User: The target is the molybdopterin synthase sulfur carrier subunit from Candidatus Lokiarchaeota: MLKDFNVINIKTSFLSLLADIVGKEEISLSFDSPLTIREILVLLSSMIGRNFEENIFSSMGTLNKYIILGINGKDIRRFDGLDSIIKDGDEISFLPAIAGG

The starting design is a 90-residue minibinder: SRSEESKEKIKELFKKIVKEAEKAPSPKMKELVKDGEKLIASIDGLELTEAAFKVAKHIKKVKKYLRKNPQYNTPELKKLFKLFDILILQ

Backbone model:
């Protein structure tokens, strides 16, 4: 019944055509302590490599403005952006930006 | 506004997907269709990005089921899924 204490389990999902571009629909991650979105992006970059990096980051190393990040279906701009803290059970979603908005 | 136009396009395309999926005579697809209709009913009250997240997640669930049940993945559904990917990029 009880899970390991201090282990954070999360899911990352690549929606729409991003799944094809990245080569995965989702990745589960586990950590010993809470991480920010920024830190999770670094981990994903290490795990996936060039396909993730070229599409998710701008040439300046910041989040590509054509990518929307959500925590549990809500845009990270409603929280602390890339500094948002991720908790056990959270789902991080990547979605291509939508025209008009 | 542009945001409302984009949201309306997402809603219209998702309606077509749900209507085509409804043709499948499976209990699981009927459940997915019912959930899809519920989402459609809520879209007007959502901001554009939240609507897009929820619709994209639902489409992912439908596609996952269709990978295991390819007999229900009609040519029209495949076309509509591709149109959704194109719509998101514009």

Where do they meet?

Expert: Every structure and outcome here is computed, with nothing measured in a lab. The binder's third helix lies across the target's sheet, around Leu15, Ile68 and Leu95, with charged contacts to target Glu25, Glu26 and Glu91. Its fourth helix meets target Ser16, Leu17 and Pro96, and its first reaches the target's tail at Ala99 and Gly100. Each candidate is built on and compared with the reference, the best design so far.

User: Binder Glu50 grazes target Gly73 and Arg78, and binder Ala52 rests on target Ile98. Briefly, what is the binding consequence of Glu50Arg with Ala52Val?

Expert: A predicted decline, with no reliable bound structure. Arginine may repel target Arg78, or valine may fit poorly, but the two effects cannot be separated. The starting design remains the reference.

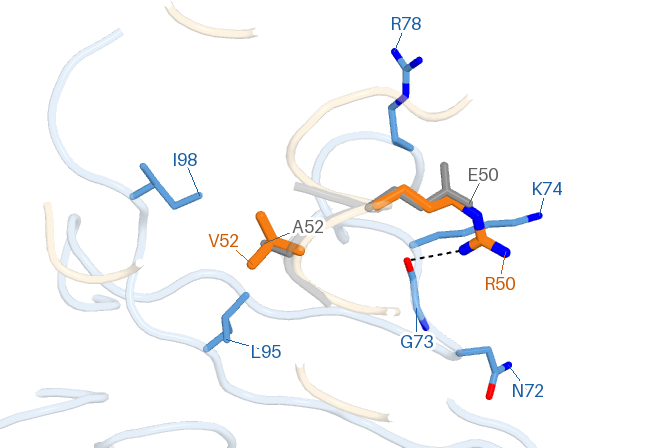
Glu50Arg and Ala52Val near target Gly73, Arg78 and Ile98, with old side chains gray, new ones orange and target residues blue. In every panel, a dashed line is a polar contact in that particular model; a bond that most other predictions lack is treated as absent in the text.

User: Binder Arg2 lies against target Gly100. Does Arg2Gly make this a weaker binder?

Expert: No, predicted binding is about unchanged. Glycine only brushes Gly100, binder Ser3 loses a hydrogen bond to that residue, and binder Thr49 gains contact with target Asp75. The arginine seems dispensable, though the edit is not kept.

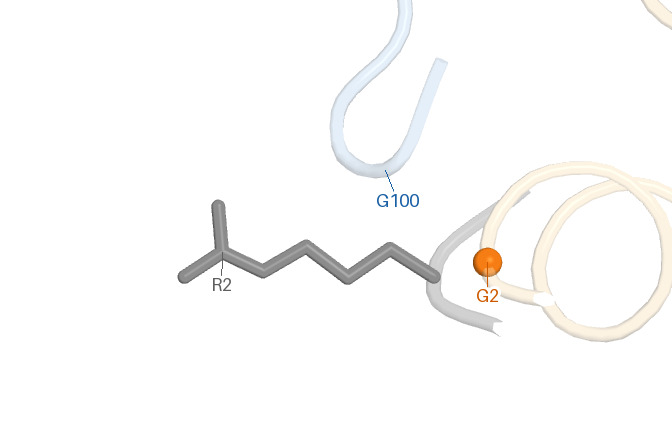
Arg2Gly beside target Gly100.

User: Binder Phe53, in the third helix, touches target Leu15, Ile68, Leu69, Gly70, Gly73, Ser93 and Leu95. Judge Phe53Val: does binding drop?

Expert: Yes, it drops in the prediction, and the candidate has no dependable placement. Valine may be too short to cover this largely nonpolar patch, and its branching near the backbone suits a helix poorly.

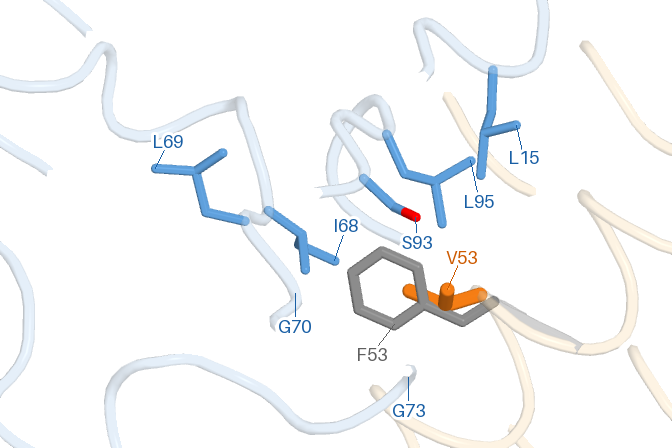
Phe53Val among target Leu15, Ile68, Gly70 and Leu95.

User: Binder Thr49 skims target Ile68, Asp75 and Arg77. Binder Asp85, in the fourth helix, hydrogen-bonds to target Ser16 and touches Leu17. Which direction does affinity move with Thr49Lys plus Asp85Thr?

Expert: Sharply downward, as computed, with no trustworthy complex to inspect. Lysine may be unwelcome near target Arg77, and threonine may miss the bond to Ser16. Either edit could be responsible.

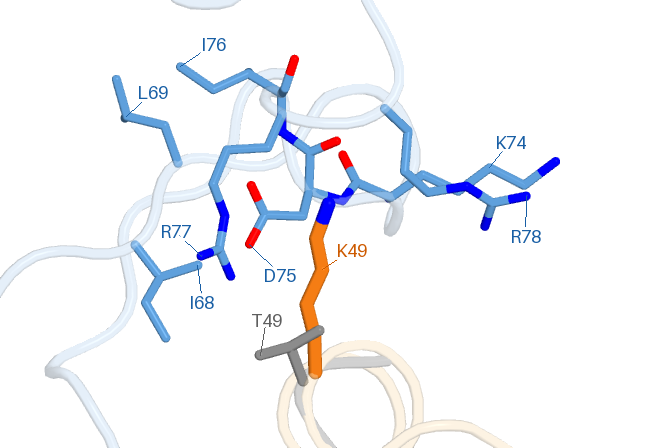
Thr49Lys, laid onto the earlier design's pose, near target Ile68, Asp75 and Arg77.

User: Binder Ser3 hydrogen-bonds to the backbone of target Gly100, and binder Asp85 to target Ser16. Sum up the binding consequence of Ser3Tyr with Asp85Tyr.

Expert: A large predicted decline. No convincing arrangement emerges. Both edits put bulky rings where small polar groups sit, which could disrupt hydrogen bonding, but neither can be blamed alone.

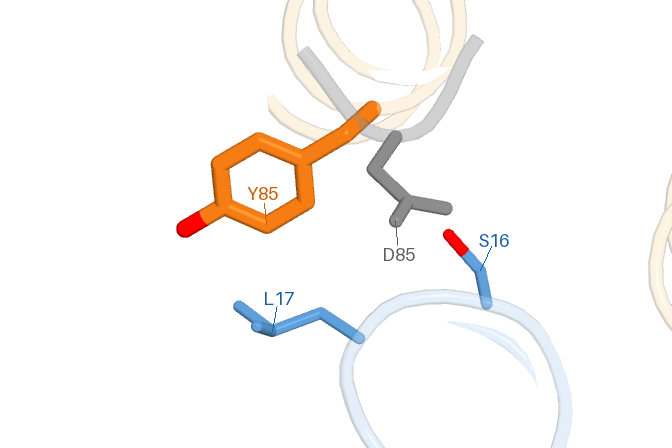
Asp85Tyr beside target Ser16 and Leu17.

User: Binder Lys60, in the third helix, hydrogen-bonds to target Ser13 and forms a salt bridge with Glu26. Does Lys60Tyr weaken binding?

Expert: No, modelled binding is essentially unchanged, so the reference stays. Tyrosine leans on target Glu25 and hydrogen-bonds to Glu26, while binder Ser3 loses a bond to target Gly100. The new contacts may compensate, suggesting that positive charge is optional here.

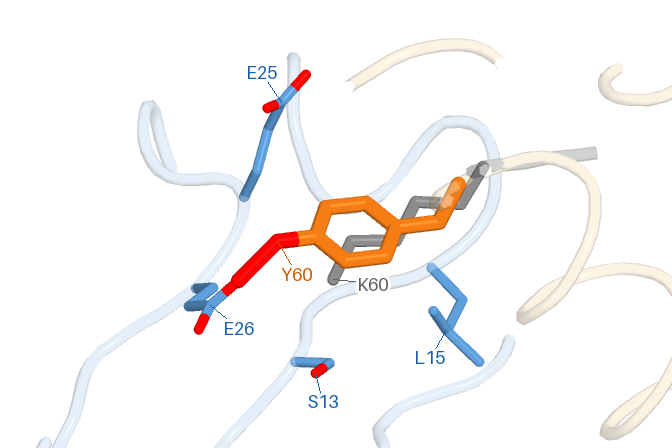
Lys60Tyr with target Ser13, Glu25 and Glu26.

User: Binder Ser6, in the first helix, hydrogen-bonds to the backbone of target Ala99. Judge Ser6Gly: does binding fall?

Expert: No, it is predicted to hold roughly steady. Glycine makes no lasting target contact, and binder Ser3 again loses a bond to target Gly100. These bonds to the tail's end probably contribute little. The edit is not carried forward.

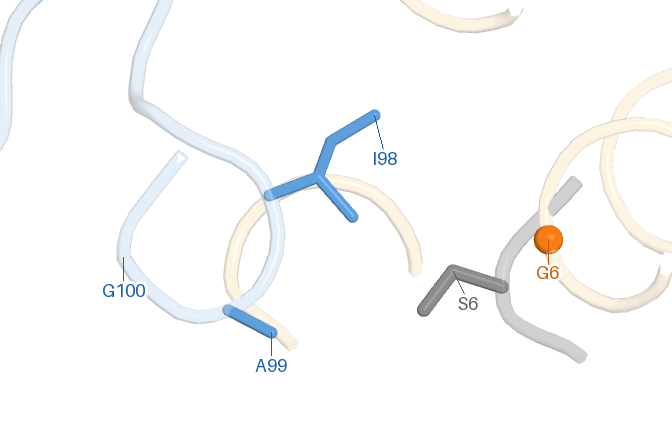
Ser6Gly near target Ile98, Ala99 and Gly100.

User: Which way does affinity move with Asp85Phe alone, replacing the binder's contact with target Ser16 and Leu17?

Expert: Downward, by prediction, and the binder's position becomes uncertain. A phenylalanine side chain cannot hydrogen-bond to Ser16, and offering nonpolar surface to Leu17 apparently does not make up for that.

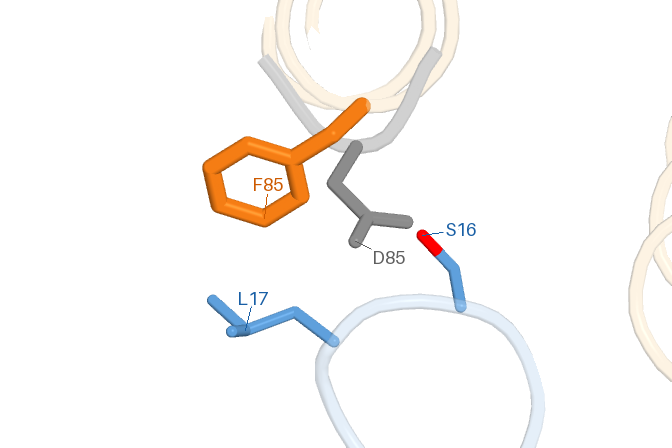
Asp85Phe next to target Ser16 and Leu17.

User: Binder Phe53 covers the sheet around target Ile68, Gly70 and Leu95. In brief, what is the binding consequence of Phe53Tyr?

Expert: A steep computed decline, leaving no credible bound structure. Tyrosine adds only a hydroxyl, so the patch probably lacks either room for it or a partner to offset its burial.

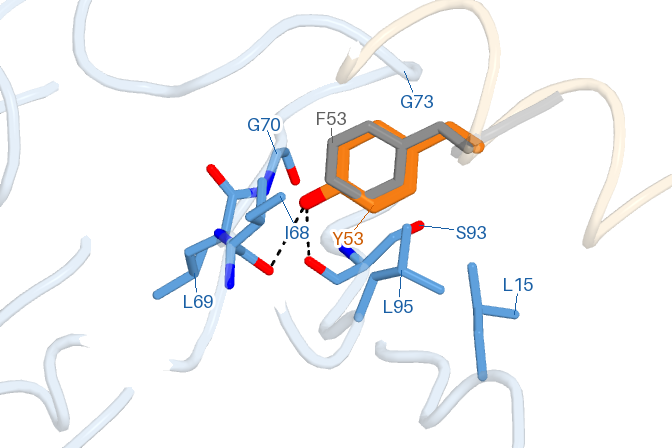
Phe53Tyr among target Ile68, Gly70, Ser93 and Leu95.

User: Does Arg2Tyr, at the binder position touching target Gly100, make a weaker binder?

Expert: No, expected binding is much the same. Tyrosine contacts target Ala99 and Gly100 and hydrogen-bonds to the Ala99 backbone, while binder Ser3 gives up a bond to Gly100. Since arginine, glycine and tyrosine fare alike, this position seems to matter little. The reference keeps arginine.

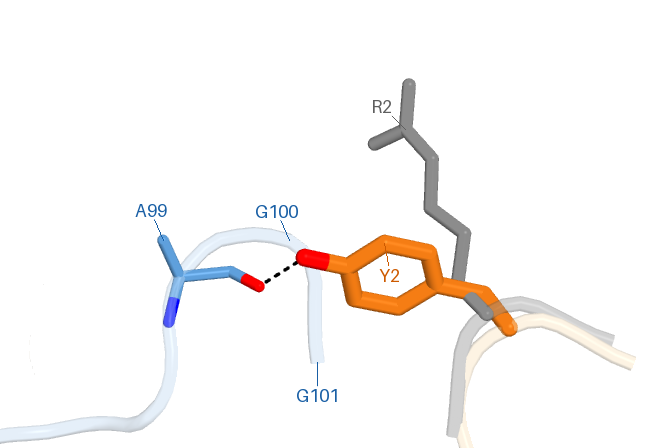
Arg2Tyr beside target Ala99, Gly100 and Gly101.

User: Binder Thr49 lightly touches target Ile68, Asp75 and Arg77, next to the sheet patch under binder Phe53. Judge Thr49His with Phe53Asn: does binding drop?

Expert: Yes, predicted binding drops heavily, and no reliable complex results. Polar asparagine is plausibly a poor partner for that patch, although histidine could also contribute.

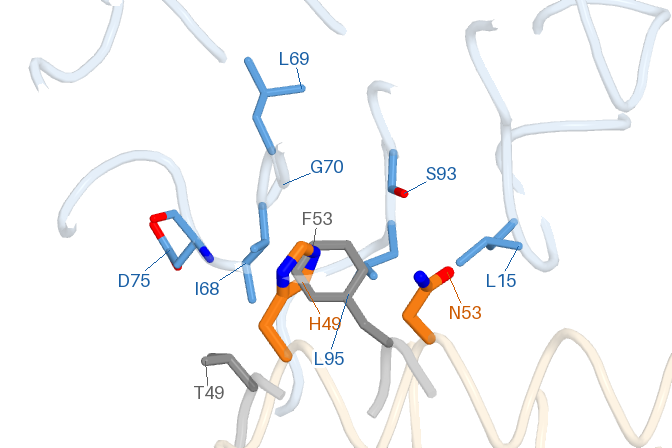
Phe53Asn and Thr49His near target Ile68, Asp75 and Leu95.

User: Which direction does affinity take with Phe53Leu, replacing the binder's ring against target Leu15, Ile68, Leu95 and their neighbours?

Expert: Upward, in the prediction, and this candidate becomes the reference. Leucine touches just Ile68 and Leu95. Nearby, binder Thr49 now meets target Ile68 and hydrogen-bonds to Asp75, and binder Glu50 reaches target Lys74. Binder Ser3 and Ser6 lose bonds to the tail, and binder Leu89 leaves target Leu17. Leucine, longer than valine and smaller than the rings, may let the helix settle better while keeping the contact nonpolar.

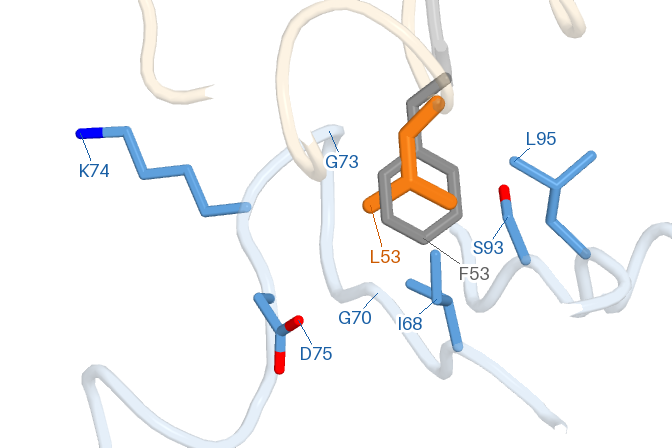
Phe53Leu with target Ile68, Lys74, Asp75 and Leu95.

User: In this reference, binder Asp85 still bonds to target Ser16 and touches Leu17. Give the binding consequence of Asp85Met.

Expert: A large modelled decline, without a dependable placement. Flexible methionine fares badly, as rigid phenylalanine does, which points to the loss of aspartate's short, hydrogen-bonding acidic group as the likely cause.

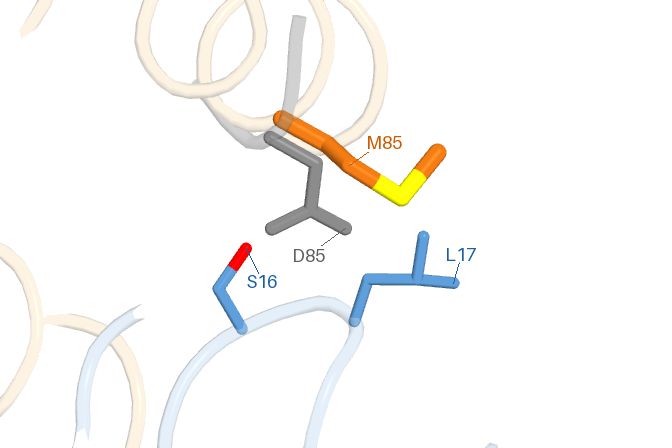
Asp85Met beside target Ser16 and Leu17.

User: Binder Leu89, in the fourth helix, rests on target Pro96. Does Leu89Ile make the binder weaker?

Expert: Yes, it is predicted to be weaker, so leucine stays. Isoleucine touches target Leu17 instead of Pro96, and binder Lys60 loses contact with target Leu15. The two side chains are equal in size, so shape probably matters here.

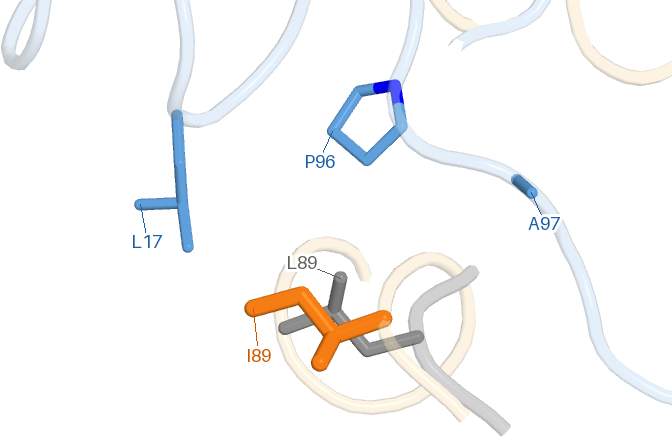
Leu89Ile near target Leu17, Pro96 and Ala97.

User: Binder Glu50 now lies against target Lys74 and Arg78, forming a salt bridge with the latter. Judge Glu50Asp: does binding drop?

Expert: No, predicted binding climbs greatly, making this the reference. Aspartate keeps the salt bridge and hydrogen-bonds to the backbone of target Asp75. Binder Glu47 gains contact with target Arg78, and binder Leu53 with target Gly70 and Gly73. The same charge on a shorter side chain seems to draw the third helix closer to this loop.

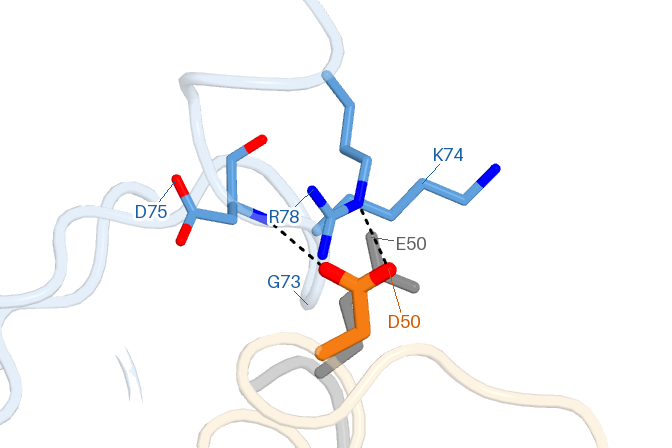
Glu50Asp with target Gly73, Lys74, Asp75 and Arg78.

User: Binder Ala52 now only grazes target Leu95, while binder Lys60 touches target Leu15 and pairs with Glu26. Where does affinity move with Ala52Lys plus Lys60Gln?

Expert: Upward, as computed, and both edits enter the reference. Lys52 hydrogen-bonds to the backbone of target Ile98. Gln60 bonds to the backbone of target Phe14 and touches Leu15 and Glu25. Binder Lys57 gains a hydrogen bond to target Ser13, and binder Thr49 and Ile88 reach target Ala99 and Ala97, respectively. Long polar side chains may help by reaching exposed backbone, but neither edit can be credited alone.

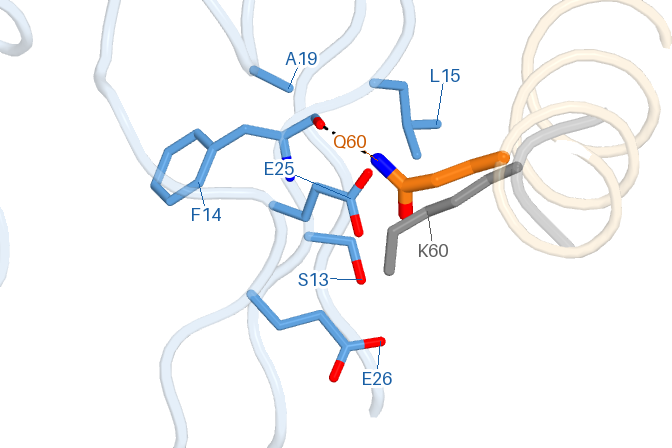
Lys60Gln near target Phe14, Leu15, Glu25 and Glu26.

User: Binder Asp50 touches target Lys74, bonds to the Asp75 backbone and pairs with Arg78. In short, what is the binding consequence of Asp50Ala?

Expert: A predicted decline, so aspartate stays. Alanine merely brushes target Gly73. Binder Thr49 loses its hold on target Asp75, and binder Lys54 leaves Gly73. Binder Glu47 forms a salt bridge with target Arg78, apparently an insufficient substitute. Aspartate probably secures its neighbours' contacts as well as its own.

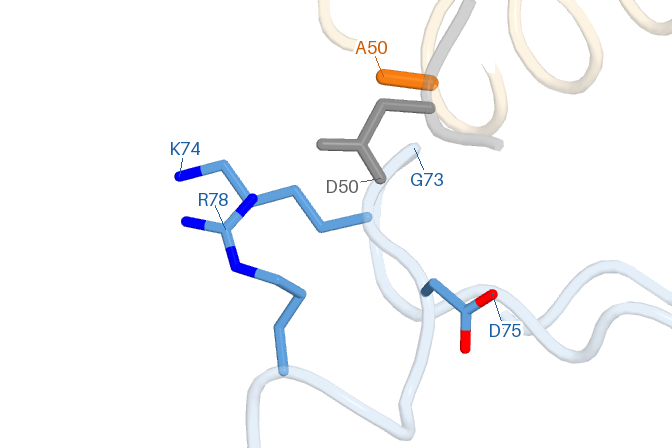
Asp50Ala with target Gly73, Lys74, Asp75 and Arg78.

User: Which design is best overall?

Expert: The one carrying Glu50Asp, Ala52Lys, Phe53Leu and Lys60Gln. Its interface is modelled with confidence, and it is predicted to bind far better than the start.

Its sequence is: SRSEESKEKIKELFKKIVKEAEKAPSPKMKELVKDGEKLIASIDGLELTDAKLKVAKHIQKVKKYLRKNPQYNTPELKKLFKLFDILILQ

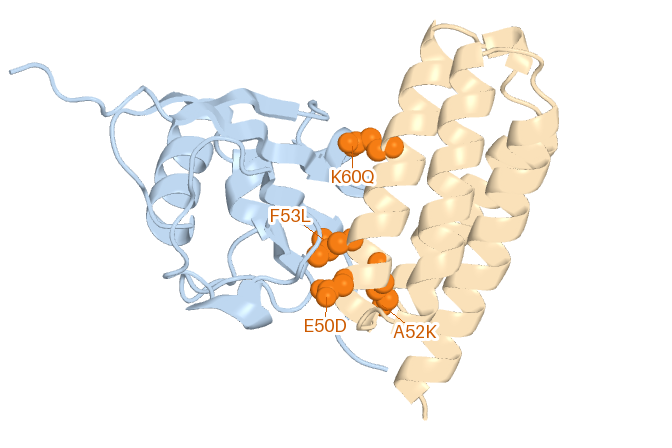
The whole final complex, with the target pale blue, the binder pale orange and side chains that differ from the start as orange spheres.

User: What does this target want from a binder?

Expert: The predictions favor a third helix seated closely on the target's sheet and adjoining loop. Binder position 53 does best with a medium nonpolar side chain, leucine, against target Ile68 and Leu95. Position 50 prefers a short acid that reaches both target Arg78 and the Asp75 backbone, with binder Thr49 bonding alongside. Binder Lys52 and Gln60 are favored as a pair, each bonding to target backbone. Binder Lys57 and Arg67 complement the target's glutamates, though no edit tests them.

On the fourth helix, the predictions favor keeping Asp85 for its bond to target Ser16, and Leu89 against target Pro96. Binder positions 2 and 6 appear tolerant.

They argue against valine or tyrosine at binder position 53, alanine at 50, large nonpolar residues at 85 and isoleucine at 89. Arginine at 50 and lysine or histidine at 49 are suspect, but appear only in paired edits. Overall, close fit and well-placed polar groups seem to count for more than side-chain bulk.